Substitutions in a minibinder against a DinB family protein

The target was a DinB family protein from Ignavibacteria.

Target sequence: MKRNESLAEEYYSTIFGDPWYGSSVKNILEVVTKNNSKVKIAPNTHSIEEILLHMWSWTEEVNSRLCGGLPKEPVMDDWPKLSDFQKLSWAELKKQFFNESKSIINTIRNFPEERLDETVGIERNAPLGTGISFASMISGLIQHNVYHAAQISLLNKCI

Starting binder sequence: SEEKERILKEIEELIKKMEEIKDPAKKNQFFNKYRNKAKALAKEYYKKLGGDSEYYLKLNMATDFDELKKVAKEFYEAVKKSN

Backbone model:
């Protein structure tokens, strides 16, 4: 199996599949109610909906880079503002994230294997995820999704 | 306003470039590139012109090149009619 296909399968497993270590992101999000998605457990914390917006924002930026876009700060910002998305329901936010996840999985499946070891941008973390290989950036995004899904799962149990 | 006219011109140019692509294989190849460009313009609309994010969401949900082009044309008209 080609390296890009293996990364795409790992990504798919993490979001939609049955990963060996626990629940997929999809299953974690499906048990979160609309009301729970909005709760902040402390004034300077992020709600579940803010965390999911953040995950979508970075998925979108990484997908853009894989499609030949110049690395930049995410179009939706690192932490998208809820005031910019006043008409976005919890159900619709999940759909947006899942759609972007399917899109980037397809992008990875079509990404030239020989480019996986090329460097993203020039300087390390200018912006975040540059100065490393495309393979490392993809792996880092998979890890980022698991990292935040674990936060979401814990928050949902504490609310 | 000057920002509105610039954004309208850029959306129009994007649509014209998309209309030049007829080959189904190239449509699939360039889908994400044009979707990303259209979404960037939709962000400028809701950030700089006081618009809403409706078209950012619609462009993101487009599933193929032809649907994307249709939504981009709807986005153009929405910006043109905004105050």
């Amino acid at each position: 199996m080609k390296r890009n296909e293996s990364l795409a399968e790992e990504y798919y497993s993490t979001i939609f599949g049955d990963p060996w270590y626990g629940s997929s992101v999809k299953n974690i999000l499906e048990v979160v109610t609309k009301n729970n998605s909005k709760v902040k457990i402390a004034p300077n914390t992020h709600s579940i909906e803010e965390i999911l917006l953040h995950m979508w924002s970075w998925t979108e930026e990484v997908n853009s880079r894989l499609c030949g876009g110049l690395p930049k700060e995410p179009v939706m910002d690192d932490w998208p503002k809820l005031s910019d998305f006043q008409k976005l329901s919890w159900a619709e936010l999940k759909k947006q994230f899942f759609n972007e996840s399917k899109s980037i999985i397809n992008t990875i499946r079509n990404f030239p294997e020989e480019r996986l070891d090329e460097t993203v941008g020039i300087e390390r973390n200018a912006p975040l995820g540059t100065g490393i290989s495309f393979a490392s950036m993809i792996s880092g995004l998979i890890q980022h999704n698991v990292y935040h899904a674990a936060q979401i799962s814990l928050l949902n149990k504490c609310i | 306003s000057e920002e509105k006219e610039r954004i309208l011109k850029e959306i129009e140019e994007l649509i014209k470039k998309m209309e030049e692509i007829k080959d189904p294989a190239k449509k699939n190849q360039f889908f994400n590139k044009y979707r990303n460009k259209a979404k960037a313009l939709a962000k400028e609309y809701y950030k700089k012109l006081g618009g809403d994010s409706e078209y950012y969401l619609k462009l993101n949900m487009a599933t193929d090149f032809d649907e994307l082009k249709k939504v981009a044309k709807e986005f153009y008209e929405a910006v043109k009619k905004s105050n």

All structures and binding effects described here were computed, and none were measured.

The first round changed the binder's Y to D at position 56. The tyrosine had rested against target W56, V75 and M76 and hydrogen-bonded to E60. The predicted verdict was unfavorable, and the starting design stayed. The variant could not be placed reliably, perhaps because a short, negative side chain suits neither that greasy patch nor the acidic E60.

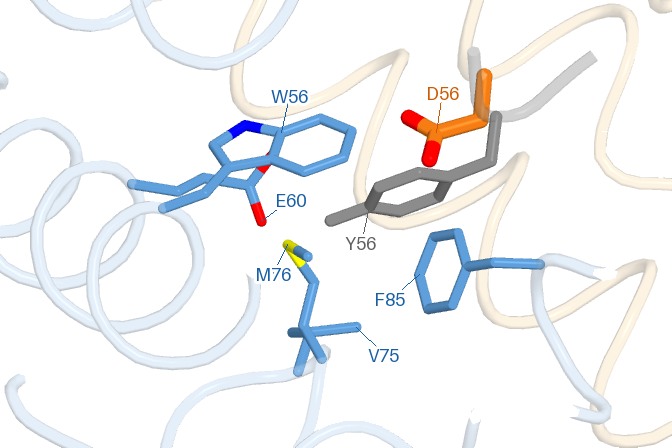
Y to D at position 56 near target W56, E60, V75 and M76, with the old side chain gray, the new one orange and target residues blue. Only one of the repeated predictions is pictured each time, with dashes for its possible hydrogen bonds; a bond that most other predictions lack is treated as absent in the text.

Round 2 changed N to M at position 36, which touched target S64, and Y to F at 46, which touched D84. With these introduced, the predicted complex was tighter, and both were kept. The methionine reached target N63 as well as S64, while the phenylalanine stayed against D84. Broader contact may have helped, though neither substitution was tested alone.

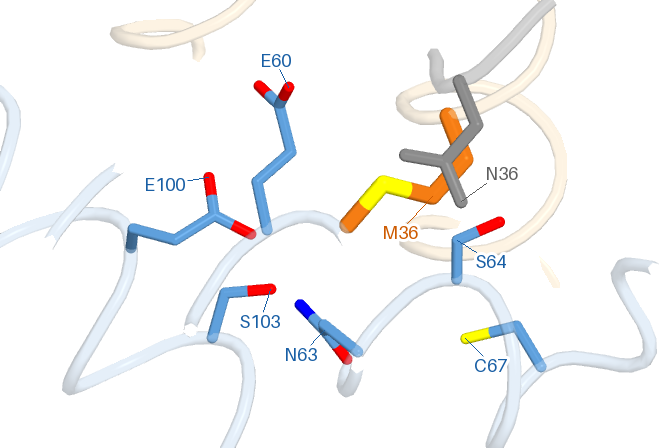
N to M at position 36, with target N63, S64 and C67.

Round 3 changed M to L at position 61, which lay against target Q96 and N99. Against the best design so far, predicted binding was roughly tied, and methionine stayed. Leucine touched target E92 instead, apparently an even trade.

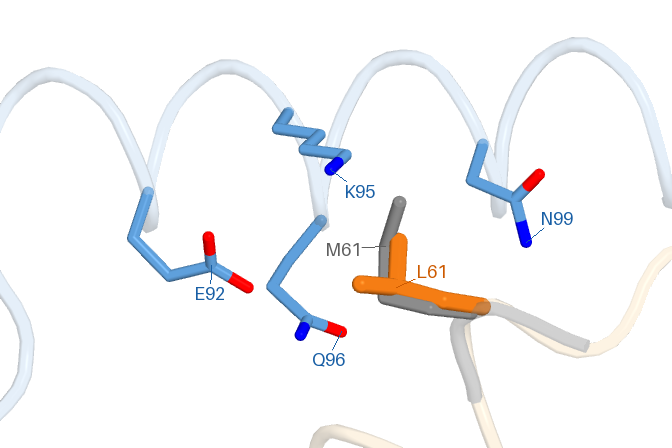
L replacing M at position 61, with target E92, Q96 and N99.

Round 4 changed K to M at position 43, where lysine touched target V75 and hydrogen-bonded to its backbone. The binding prediction was favorable, and the substitution was kept. Methionine gave up that bond but contacted both V75 and M76, suggesting that this nonpolar loop surface preferred an uncharged, greasy partner.

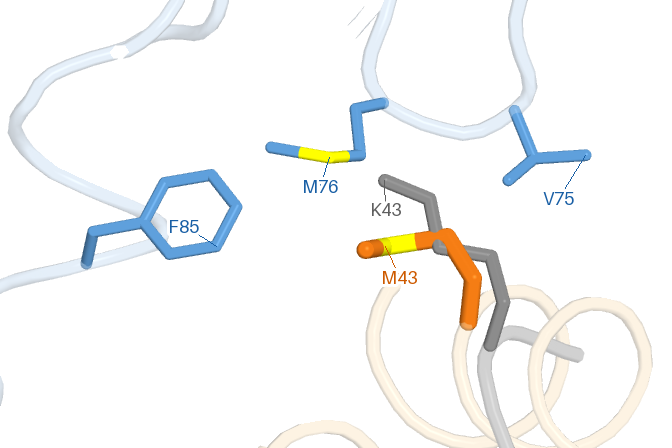
K to M at position 43, beside target V75 and M76.

Round 5 changed S to R at position 53, which grazed target D84, and N to A at 60, which touched W56 and hydrogen-bonded to Q96 and N99. The modelled complex became far weaker, and both were dropped. No dependable arrangement emerged. Alanine cannot make asparagine's side-chain bonds to Q96, though the bulky arginine could also have been responsible.

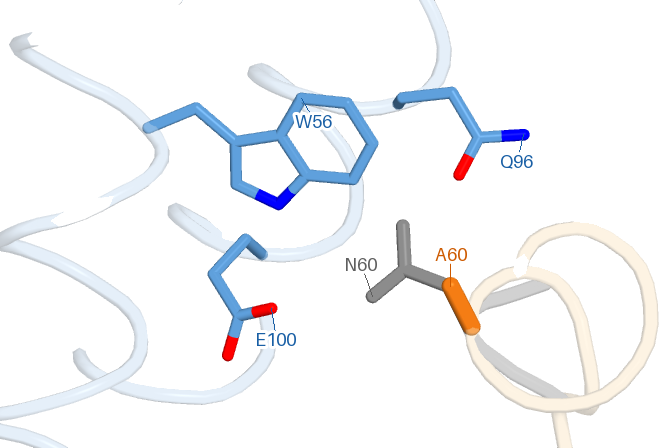
N to A at position 60, laid onto the earlier design's pose, with target W56, Q96 and E100.

Round 6 changed D to E at position 52, a salt-bridge partner of target K87, and Y to M at 56, which contacted W56, M76 and E60. Predicted binding tied with the best design so far, so neither was adopted. Glutamate only brushed K87, while methionine still met W56 and M76, hinting that nonpolar contact mattered more there than the hydrogen bond to E60.

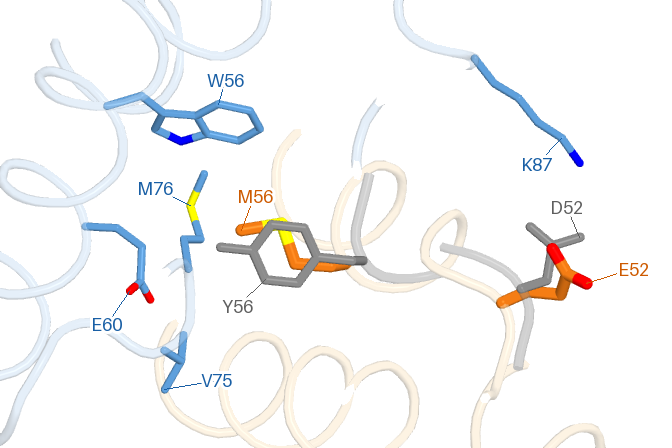
Y to M at 56 and D to E at 52, with target W56, M76 and K87.

Round 7 changed A to H at position 40, F to Y at 46 and K to I at 47. The old residues had, respectively, grazed target V75, touched D84, and formed salt bridges with D77 and D84. The computed verdict was unfavorable, and all were discarded. Histidine bonded to target E60 and K72, tyrosine to the D84 backbone, and isoleucine touched V75, D84 and F85. However, the salt bridges from position 47 vanished, as did binder R35's to target E100 and binder K39's to E60, possibly outweighing those gains.

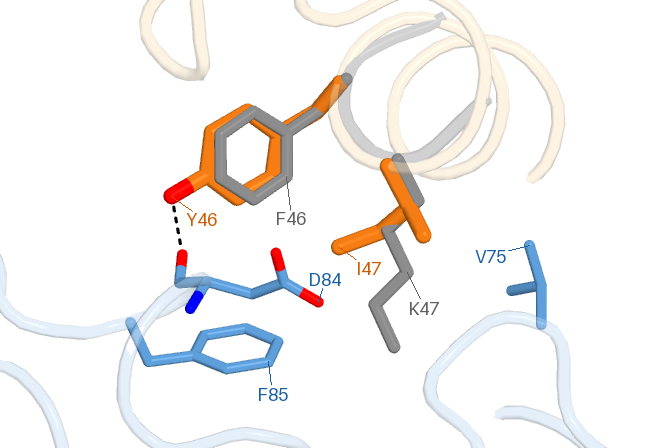
K to I at 47 and F to Y at 46, with the old binder laid onto the new pose, near target V75, D84 and F85.

Round 8 changed Y to R at position 56, which contacted target W56, M76 and E60, and L to S at 57, which lay against L88 and Q96. The predicted complex was weaker, and both were dropped. Arginine formed a salt bridge with E60 but left target W56, and serine scarcely reached its neighbors. The new charge pair probably could not repay the lost nonpolar contact.

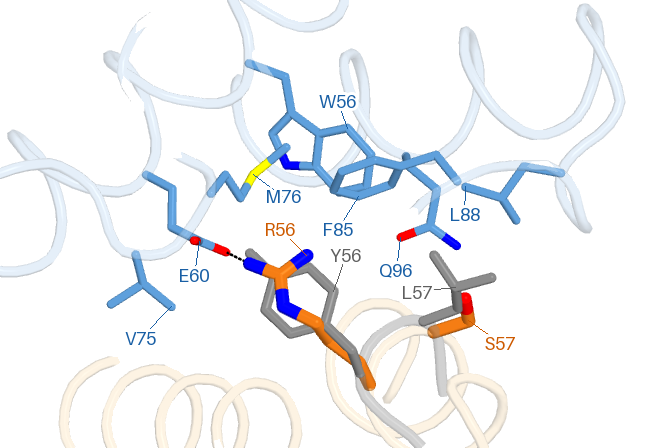
Y to R at 56 and L to S at 57, with target W56, E60, L88 and Q96.

Round 9 changed K to R at position 39, salt-bridged to target E60 and E100, and K to Q at 47, salt-bridged to D77 and D84. The best design so far held a large predicted advantage and stayed. Arginine preserved both bridges, whereas glutamine merely brushed target V75. As in round 7, losing the charge at 47 was a plausible cause, though it was not isolated.

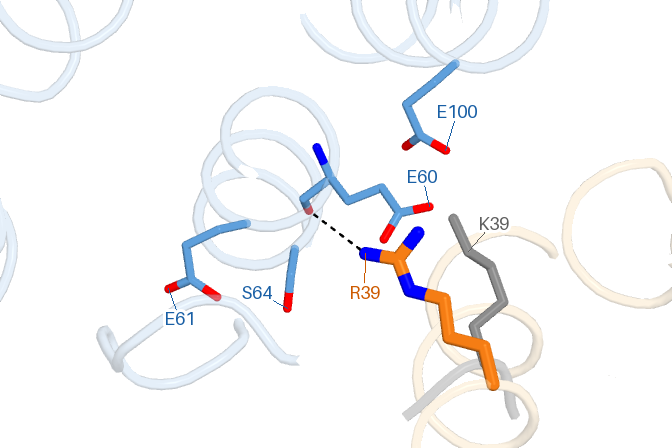
K to R at position 39, with target E60 and E100.

Round 10 changed R to S at position 35, M to H at 36 and Y to H at 56. Arginine had bonded to target E100 and S103, methionine had touched N63 and S64, and tyrosine had contacted W56, M76 and E60. The binding prediction was unfavorable, and none were kept. Binder H36 touched target S64 and C67, and H56 retained the tyrosine's partners. Serine made no lasting contact, so the missing salt bridge to E100 may have contributed.

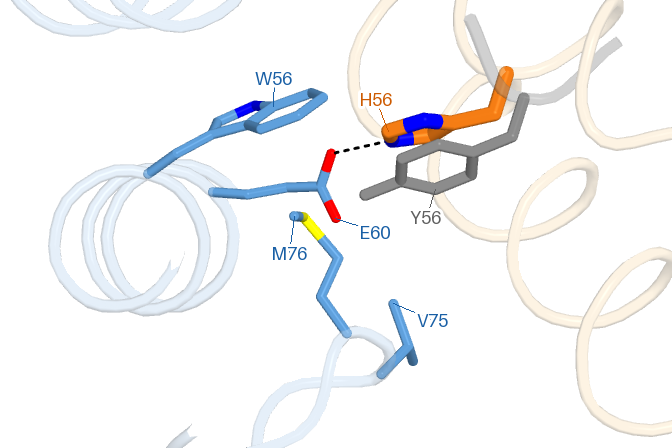
Y to H at position 56, with target W56, E60 and M76.

Round 11 changed L to K at position 57, which lay against target L88 and Q96. The modelled complex was weaker, and leucine stayed. Lysine bonded to the backbone of target Q86 but lost L88, and binder K47 lost its bridge to target D84. A charge probably suited this largely nonpolar spot poorly.

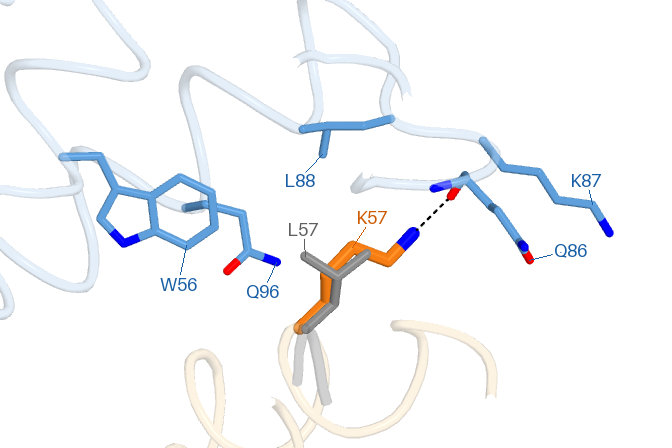
L to K at position 57, with target Q86, L88 and Q96.

Round 12 changed Y to I at position 56, again giving up the ring that met target W56, M76 and E60. The predicted advantage went to the best design so far, and tyrosine stayed. Isoleucine made no persistent contact. Greasiness alone seemed insufficient, since this short, branched side chain apparently lacked the reach of tyrosine or methionine.

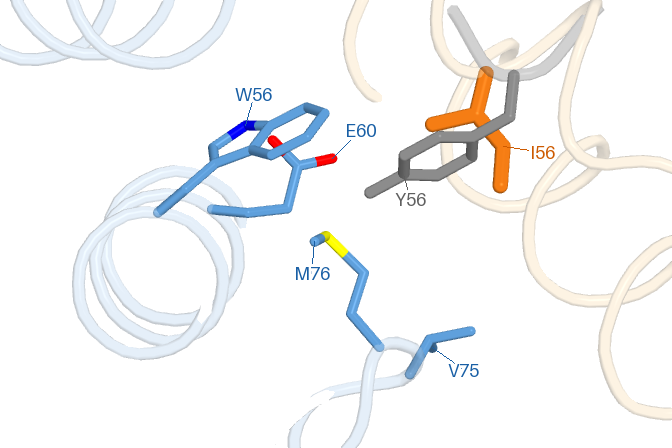
Y to I at position 56, with target W56, V75 and M76.

Round 13 changed M to Y at position 61, which touched target K95, Q96 and N99. The predicted verdict was strongly unfavorable, and methionine stayed. Tyrosine kept K95 and Q96 but lost N99, and binder N60 came away from target W56. Since leucine had also lost N99 without penalty, the ring's bulk was the likelier problem.

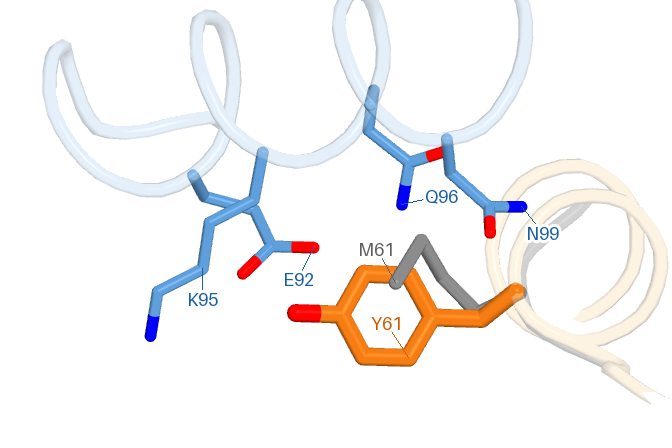
M to Y at position 61, with target K95, Q96 and N99.

Round 14 changed K to Y at position 33, L to F at 57 and N to H at 60. Lysine had grazed target C67, leucine had touched L88 and Q96, and asparagine had contacted W56, Q96 and N99. The computed complex was weaker, and all were dropped. Tyrosine still only grazed C67, phenylalanine met target W56, F85 and L88, and histidine added E100. Binder Y56 lost target W56, perhaps through crowding, but the contacts gave no clear explanation.

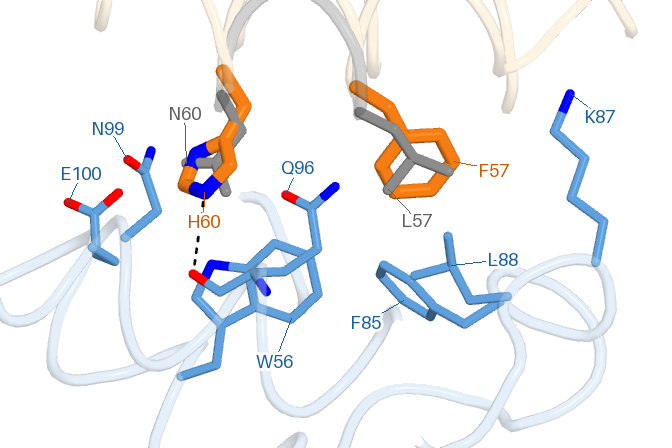
N to H at 60 and L to F at 57, with target W56, F85, L88, Q96 and E100.

Round 15 changed M to H at position 36, which touched target N63 and S64. The variant had the predicted advantage and became the best design so far. Histidine retained both contacts and added hydrogen bonds to target E60 and N63, probably suiting this polar surface better. Its companion substitutions in round 10 had apparently masked that benefit.

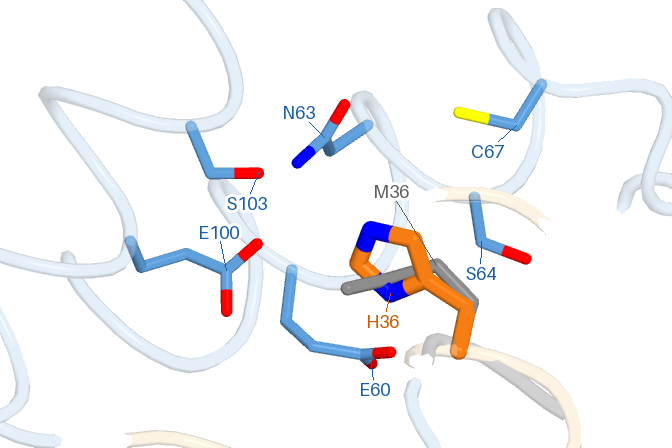
M to H at position 36, with target E60, N63 and S64.

Round 16 changed K to E at position 17, E to W at 54 and L to F at 57. Lysine had no stable target contact, glutamate grazed target K87, and leucine touched L88 and Q96. The binding prediction was favorable, and all were kept. Positions 17 and 54 gained no contacts, while phenylalanine added target W56 and F85. Aromatic packing was thus the likeliest source of the gain, although phenylalanine was never tested alone and had not rescued round 14.

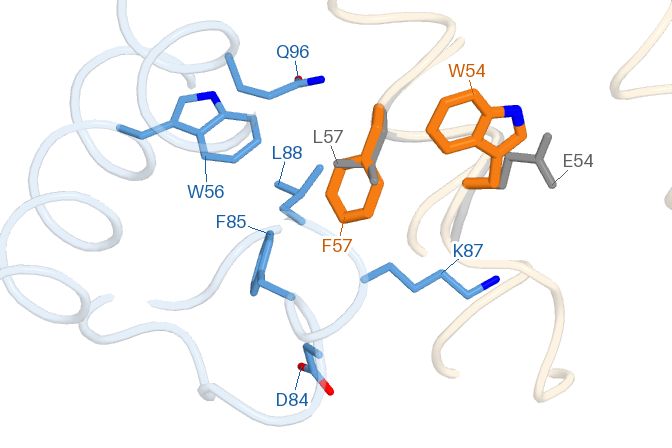
L to F at 57 and E to W at 54, with target W56, F85, K87 and L88.

Round 17 changed S to I at position 53, which brushed target D84 and K87, and Y to F at 56, which touched W56, V75 and M76. The predicted complex was tighter, and both were kept. Isoleucine settled against target F85, and phenylalanine held W56 and M76. Together they probably made a better nonpolar fit, with the tyrosine hydroxyl dispensable.

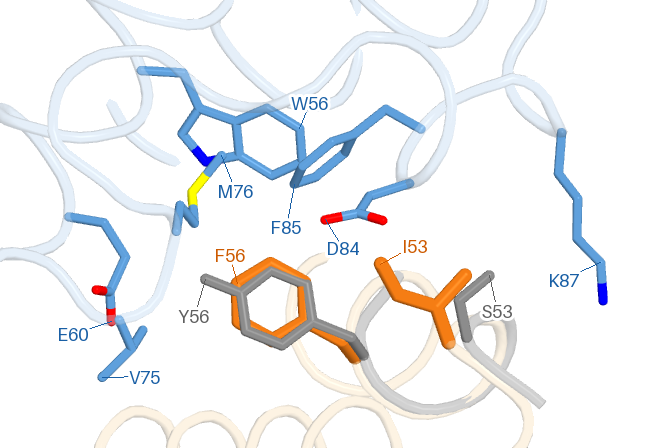
Y to F at 56 and S to I at 53, with target W56, M76 and F85.

That design was the best overall, with a confidently modelled interface and predicted binding far better than at the start.

Final binder sequence: SEEKERILKEIEELIKEMEEIKDPAKKNQFFNKYRHKAKALAMEYFKKLGGDIWYFFKLNMATDFDELKKVAKEFYEAVKKSN

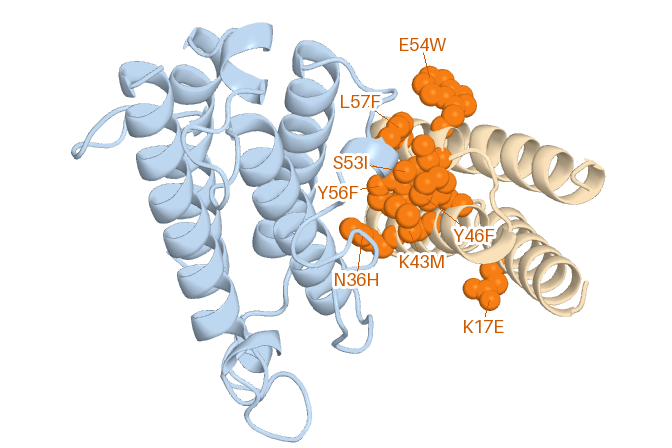
The final complex, with the target pale blue, the binder pale orange and side chains that differ from the start as orange spheres.

For this target, the predictions favor a nonpolar core: binder M43 against target V75 and M76, I53 against F85, F56 against W56 and M76, and F57 against W56, F85 and L88. Around it they favor hydrogen bonding, from binder H36 to target E60 and N63 and from N60 to Q96, along with positive residues at 35, 39 and 47 facing target E100, E60 and D77. The favored design also retained binder N32 bonded to target S103 and T107, F46 against D84, and D52 paired with K87.

The predictions argue against charged or short side chains at binder positions 56 and 57, and against tyrosine at 61, where methionine or leucine fitted. They also caution against replacing R35, K47 or N60, although those were only changed alongside other substitutions.